A binder for this site on the DUF1980 domain-containing protein of Anaeromicropila herbilytica faced a mixed chemical problem. Acidic side chains and backbone groups, which need polar partners once water is displaced, lay close to tyrosine rings and nonpolar patches that favor burial.

The target sequence was: MDSATAESNSVEEEEQSTEEQSALEGLDKNKKTIKVSDDNFYEWLDELYSNTSKYEGYQIQMKGFVYKDSTVMKKNEFALARMLMSCCVADLVPCGPLCTYDKAIDLKKDHWIIITGILHKGEYEGEVEPQIEIKSIKNAMKPKDEYIYPSGY

The starting design was a three-helix minibinder of 72 residues: NRKKLTKEERKEIREEVKSLLAELEQVLEQPNIDKAEARRLFREIIRLFQESGAYVNQFLILKNYRLFRKIQ

Modelled complex:
């Protein structure tokens, strides 16, 4: 068993290639479920938009605020969003998946919620994107740090 | 207060953002990265999203932020 110690160091150099393979917390491939945390919301968004077909039919749980824009959304739609932050608040942009929900009209803009829903491969104006069919919603507290930052911040 | 955009106007914004992202990629590929120009392009893309009020393709928003981390 002396040769078993030689390969223990082989995994540290994978940092550059691991962002696609990163073990995103909250993924359960056996149950086909995803639980997104405050700390990995951006990373999960990036993964879902980059690999939309991979997660078809998964149950997902996410916390965000209700974002509505009637110019591009139907009355039964909203986005489960957070604000992307760069170096200053003047750069804030809402970001999050489109959700379908029969009672979406009853949701108040900017209120924080936790959704549980089913991920589907959808389309928005010719582009593939993840969309969520809402199964349940509960009220949530705004997280201590409500903004999301691109990876490595 | 946000202007309502037609489908064609949203497509035009999307194409402009794609063009700016291509410029940002070109800047980041230079041997000596002009960080000021990269930040200008990043901010211009953000301005287009904020000013138009369009809920443009989320993939483009996420790509803009991913590229920006390369200059941080």
């Amino acid at each position: 068993m002396d040769s078993a110690t030689a390969e223990s160091n082989s995994v540290e150099e994978e940092e550059q290639s691991t962002e696609e393979q990163s073990a995103l917390e909250g993924l359960d491939k056996n149950k086909k479920t995803i639980k997104v945390s405050d700390d990995n919301f951006y990373e999960w968004l990036d993964e879902l938009y980059s690999n939309t077909s991979k997660y078809e039919g998964y149950q997902i749980q996410m916390k965000g605020f209700v974002y509505k824009d009637s110019t591009v959304m139907k009355k039964n739609e909203f986005a489960l969003a957070r604000m992307l932050m760069s170096c200053c608040v003047a750069d804030l942009v809402p970001c999050g998946p489109l959700c379908t929900y029969d009672k979406a009209i009853d949701l108040k803009k900017d209120h924080w919620i936790i959704i549980t829903g089913i991920l589907h491969k959808g389309e928005y104006e010719g582009e593939v994107e993840p969309q969520i069919e809402i199964k349940s919603i509960k009220n949530a507290m705004k997280p201590k740090d409500e903004y999301i930052y691109p990876s490595g911040y | 207060n946000r202007k309502k955009l037609t489908k064609e106007e949203r497509k035009e914004i999307r194409e402009e953002v794609k063009s700016l992202l291509a410029e940002l990629e070109q800047v980041l590929e230079q041997p000596n990265i002009d960080k000021a120009e990269a930040r200008r392009l990043f901010r211009e893309i953000i301005r287009l999203f904020q000013e138009s009020g369009a809920y443009v393709n989320q993939f483009l928003i996420l790509k803009n932020y991913r590229l920006f981390r390369k200059i941080q």

Its first helix faced the target's E125 and E127, its second lay against D91, and its third ran past Y42 and Y49. All structures, and all verdicts on whether a swap helped, hurt or left binding alone, were computed rather than measured. Each design was made from, and compared with, the best so far, called the working design. Swaps always name binder residues.

The first design, F59N/R69I, was predicted to bind better. The binder's F59 had only grazed the target, whereas asparagine hydrogen-bonded to the backbone of target V128. At position 69, a hydrogen bond to target S151 gave way to packing on P150, whose ring suits a nonpolar neighbor. Either swap could have supplied the gain, and both entered the working design.

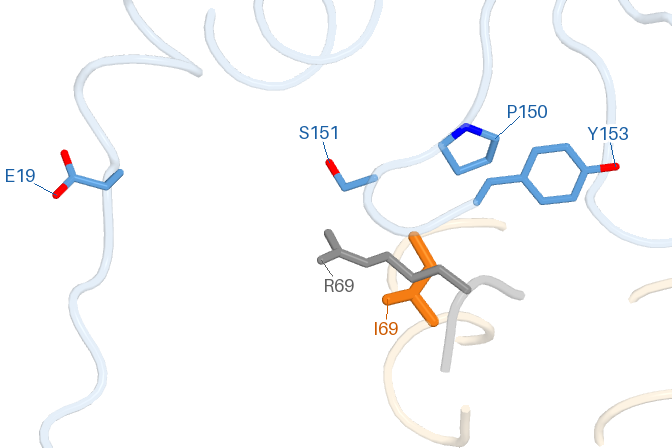
R69I is shown near target P150, S151 and Y153, with the old side chain gray, the new one orange and target residues blue. These views use one predicted model apiece and draw its polar contacts as dashes; the discussion ignores those that don't recur across predictions.

Q58M left predicted binding about the same. Methionine kept glutamine's packing on target Y49 and C95 but lost its hydrogen bonds to the backbone of P94 and G96. New packing by binder V56 may have compensated. The working design kept glutamine.

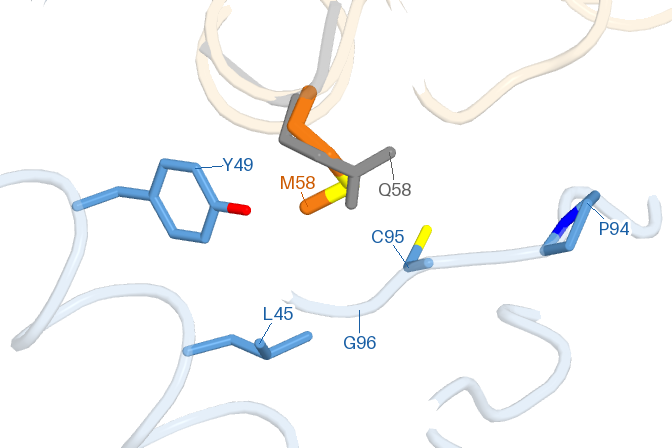
Q58M is shown with target Y49, P94, C95 and G96.

N57Y/Q72F was predicted to bind worse. The binder's N57 had packed against target Y124 and hydrogen-bonded to its backbone, but tyrosine found no lasting partner, and the binder shifted. The new phenylalanine's contact with target C87 and C88 apparently did not make up the loss.

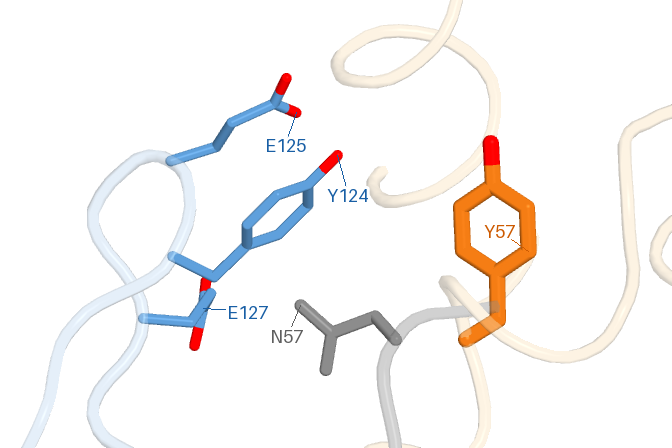
N57Y is shown beside target Y124, E125 and E127.

With K18R/Y55Q/V56L/F68Y, the prediction was for better binding. Binder R18 formed a salt bridge to target E127, where lysine had held no steady contact. Position 55 left target Y67, M73 and A79 for T71, V72 and Y124, while binder Q58 gained a hydrogen bond to target Y49. Binder L56 and Y68 only brushed the surface. No swap could be credited alone, and all four were carried forward.

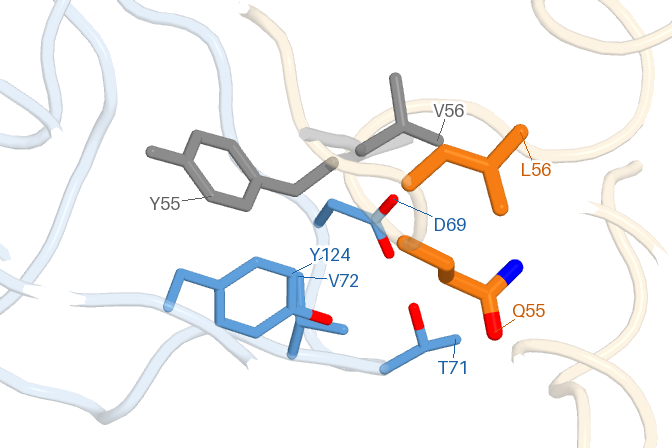
Y55Q/V56L is shown with target T71, V72 and Y124, the old binder overlaid on the new pose.

N57S/I71L was predicted to bind far worse. Serine still lay against target E127 but lacked asparagine's hydrogen bond to the Y124 backbone, perhaps for want of reach. Binder position 71 had no steady contact before or after, so the contacts did not fully explain so large a decline.

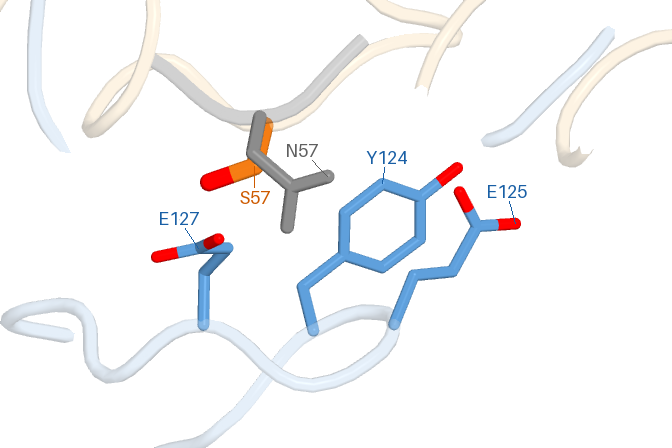
N57S is shown near target Y124, E125 and E127.

Far worse binding was also predicted for R2Y/R10Q/R43N/L62A. The three arginines had paired with target D69, E125 and D91, and the leucine had covered Y49 and C95. Removing charge and nonpolar bulk together was a plausible cause, but the complex could not be modelled reliably enough to describe new contacts.

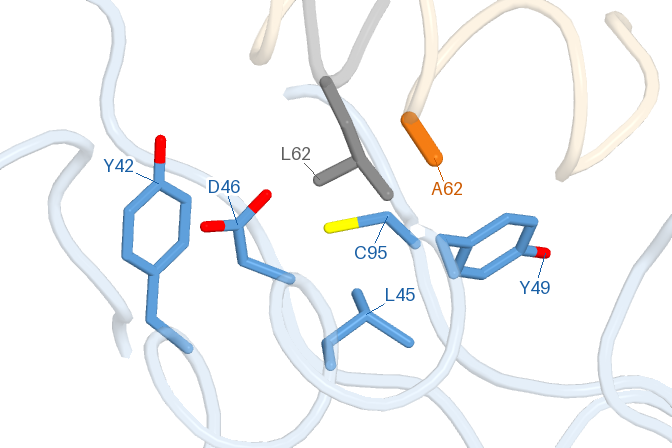
L62A is shown with target Y42, L45, Y49 and C95.

The design R10Q/I46R/F49L/I71V was expected to bind far worse. Glutamine lost the salt bridge to target E125, while binder positions 46 and 49 gave up their packing on target D91 and V93. The binder moved and its F42 left target S86, suggesting that the second helix had become poorly seated.

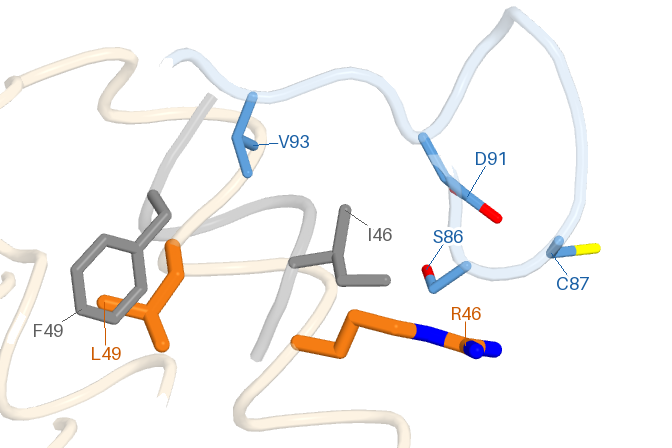
I46R/F49L is shown against target S86, D91 and V93.

R18K/Q55Y/Y68F/I69R restored four starting residues and was predicted to bind worse. Lysine kept the salt bridge to target E127, and tyrosine returned to Y67, M73 and A79. However, binder position 69 lost its packing on target P150, and binder A54 its backbone hydrogen bond to target D69. These losses may have outweighed the recovered contacts.

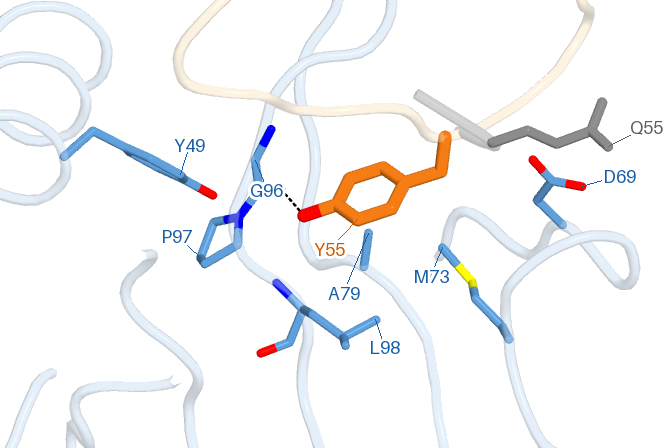
Q55Y is shown with target D69, M73, A79 and G96, the old binder overlaid on the new pose.

For N57S/Q58M, predicted binding was worse. Both new side chains preserved the packing of the old ones, but the hydrogen bonds to target Y49 and the backbone of Y124 and G96 disappeared. Covering this surface was apparently no substitute for pairing with its polar groups.

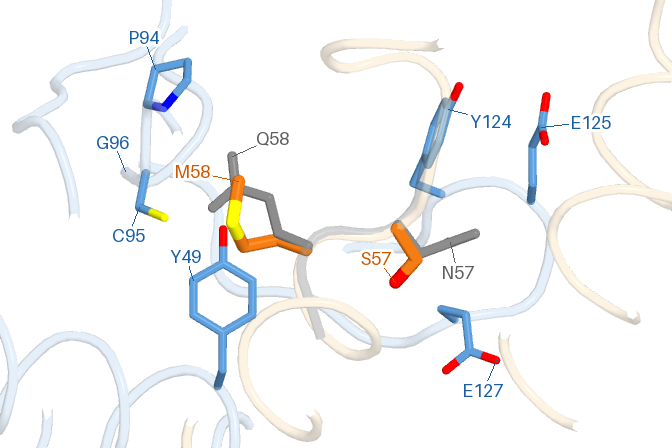
N57S/Q58M is shown with target Y49, G96, Y124 and E127.

F49M/Q58M/Y65W/Q72L was predicted to bind far worse and yielded no trustworthy bound structure. The binder's Y65 had fitted among target Y42, L84 and P150, where tryptophan may have been too large. The design also removed the amide of binder Q58 and the ring that had rested on target V93, so the cause remained open.

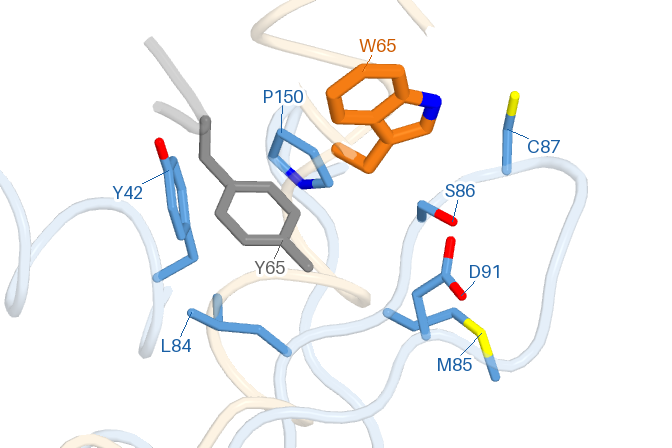
Y65W is shown near target Y42, L84 and P150, the variant overlaid on the earlier design's pose.

The pair A54V/R66M was expected to bind far worse. Valine lost alanine's packing and backbone hydrogen bond with target D69, possibly because a side chain branched so near the backbone suited this loop poorly. Methionine touched target Y42 but could not replace arginine's salt bridge to D46, and the binder changed position.

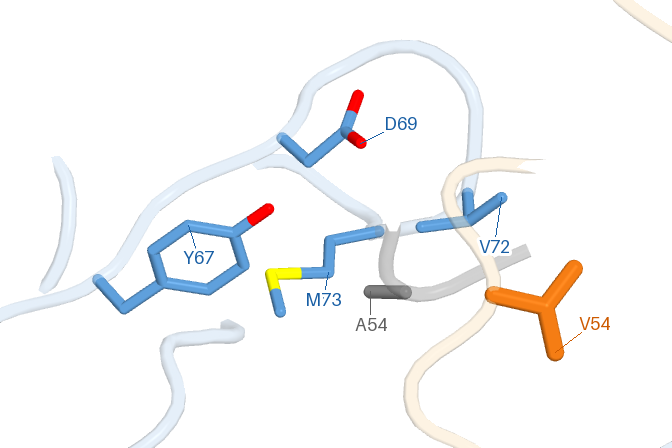
A54V is shown beside target Y67, D69, V72 and M73.

Worse binding was predicted for R2P/R43H/I46V/I69L. The aliphatic swaps maintained packing on target D91 and P150, whereas replacing the arginines removed salt bridges to target D69 and D91 and a hydrogen bond to Y67. The lost charge pairing seemed the likelier explanation, though it was not isolated.

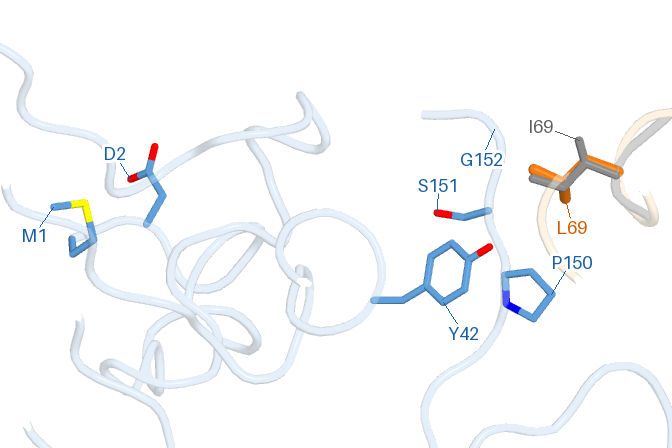
I69L is shown with target Y42, P150 and S151.

R10H alone was predicted to bind far worse. Histidine hydrogen-bonded to target T71 and touched V72, but gave up arginine's packing and salt bridge with E125. Several contacts elsewhere also went, including the hydrogen bond from binder Q58 to target Y49. Shorter and mostly uncharged, histidine was probably a poor match for the glutamate.

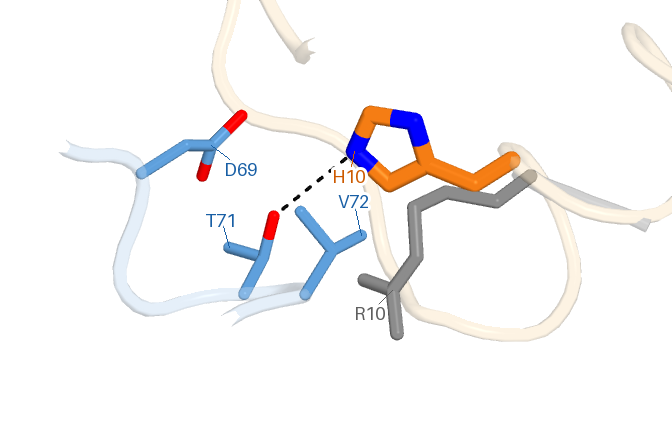
R10H is shown with target D69, T71 and V72, the old binder overlaid on the new pose.

With A54K/N59H/L62F/R66A, modelled binding was far worse, and the binder could not be placed with confidence. The replaced residues had contacted target D69, E127, Y49, C95 and D46. Alanine could not have kept the salt bridge to D46, but the other swaps may have contributed as much.

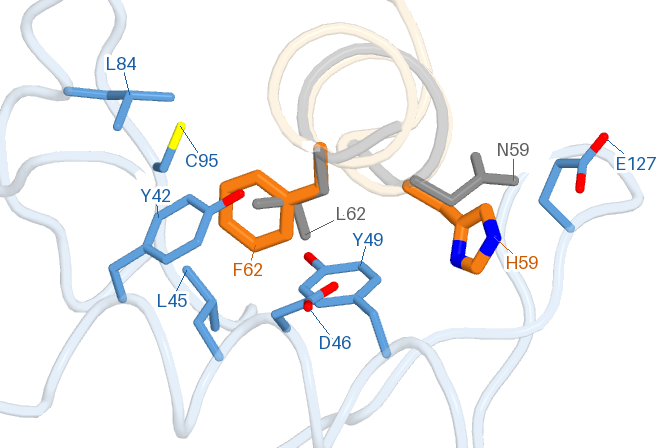
N59H/L62F is shown with target Y42, Y49, C95 and E127.

Q58S/I61F was likewise predicted to bind far worse, with no dependable arrangement of the complex. Serine was probably too short to span target Y49 and G96 as glutamine had, and phenylalanine may have crowded target L84, against which isoleucine had rested.

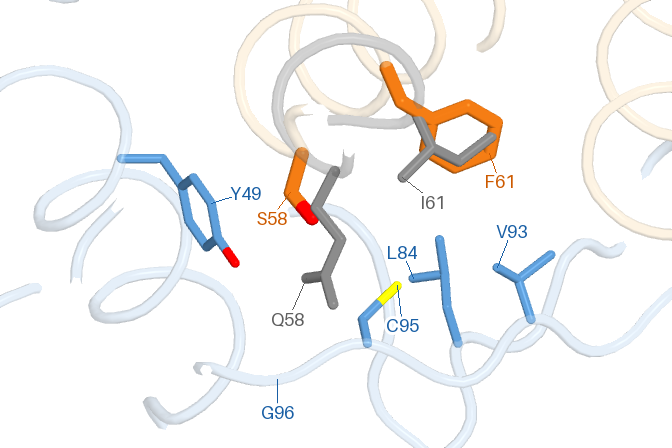
Q58S/I61F is shown near target Y49, L84, C95 and G96.

The prediction for I46M/Q58M/L62F/R66K was far worse binding. Locally, much looked reasonable: binder M46 moved from target D91 to V93, binder F62 met target Y42, L45 and Y49, and lysine preserved the salt bridge to D46. The loss of glutamine's hydrogen bonds, along with contacts made by binder R2, R43 and F49, may have counted for more. The working design again stayed unchanged.

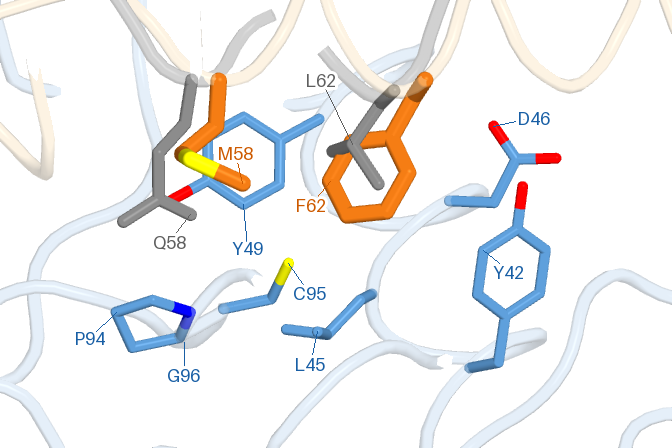
Q58M/L62F is shown with target Y42, L45, Y49 and C95.

A54M was predicted to bind better. Alanine had sat against target D69, whereas methionine reached among Y67, A79, A81, P94 and C95 and hydrogen-bonded to Y67 through its own backbone. Burying a flexible, unbranched side chain in this largely nonpolar patch apparently outweighed the polar contacts lost by binder R2 and N59. The swap joined the working design.

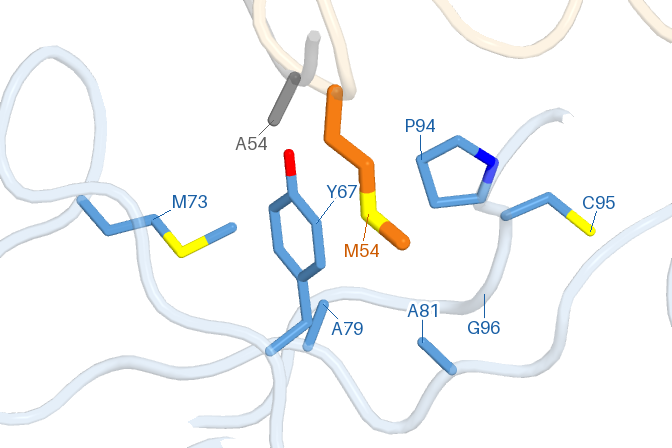
A54M is shown among target Y67, A79, A81, P94 and C95.

Q58M, made alone in this new setting, was predicted to bind worse. Packing on target Y49 and C95 survived, but the hydrogen bonds to Y49 and the G96 backbone did not. When the same swap had been neutral, glutamine had not yet formed its bond to Y49, which may explain the difference. Glutamine was retained.

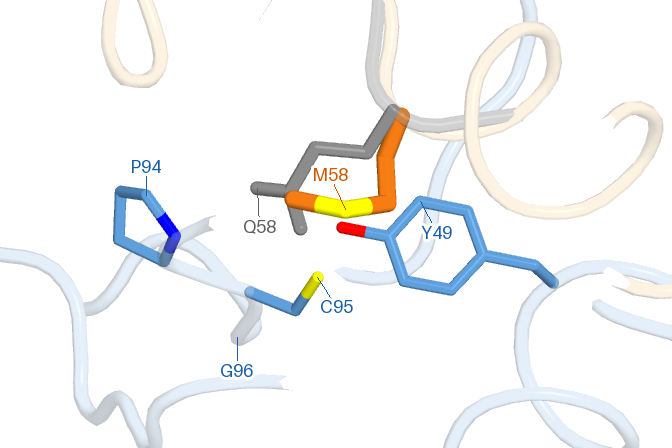
Q58M is shown beside target Y49, P94, C95 and G96.

The best design overall therefore carried K18R/A54M/Y55Q/V56L/F59N/F68Y/R69I. It was predicted to bind far better than the starting design, and its interface was modelled with confidence.

Its sequence was: NRKKLTKEERKEIREEVRSLLAELEQVLEQPNIDKAEARRLFREIIRLFQESGMQLNQNLILKNYRLYIKIQ

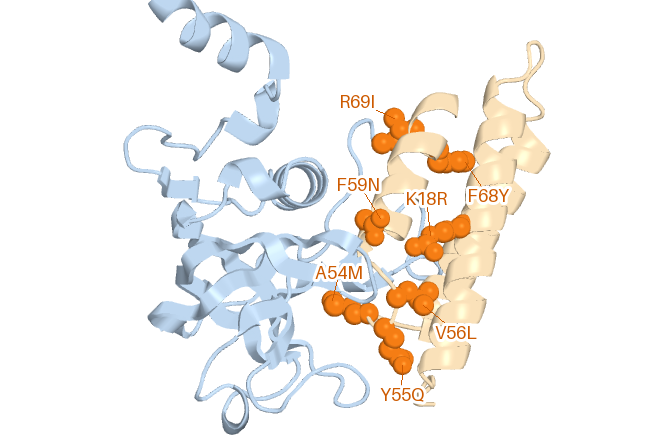
The whole final complex is shown with the target pale blue, the binder pale orange and the side chains that differ from the start as orange spheres.

Taken together, the predictions favored a binder that covered the target's nonpolar patches while pairing the polar groups around them. Single swaps gave the clearest evidence, supporting methionine at binder position 54 for the patch around target A79 and P94, glutamine at 58 for target Y49 and G96, and arginine at 10 for target E125.

Combined swaps and the final contacts suggested the rest. Binder arginines 14, 18 and 66 met target E125, E127 and D46, and the amides of binder Q50 and N57 bonded to the target backbone. Binder Q55 lay on target T71 and V72. Nonpolar or aromatic side chains suited binder positions 46 and 49 against target V93, position 62 against Y42, L45 and Y49, and positions 65 and 69 against P150. The predictions disfavored designs that stripped positive charge from opposite the acidic residues or replaced the amides at binder positions 57 and 58. Larger rings at 61, 62 or 65 and valine at 54 also appeared only in designs predicted to bind far worse, although none was tested alone.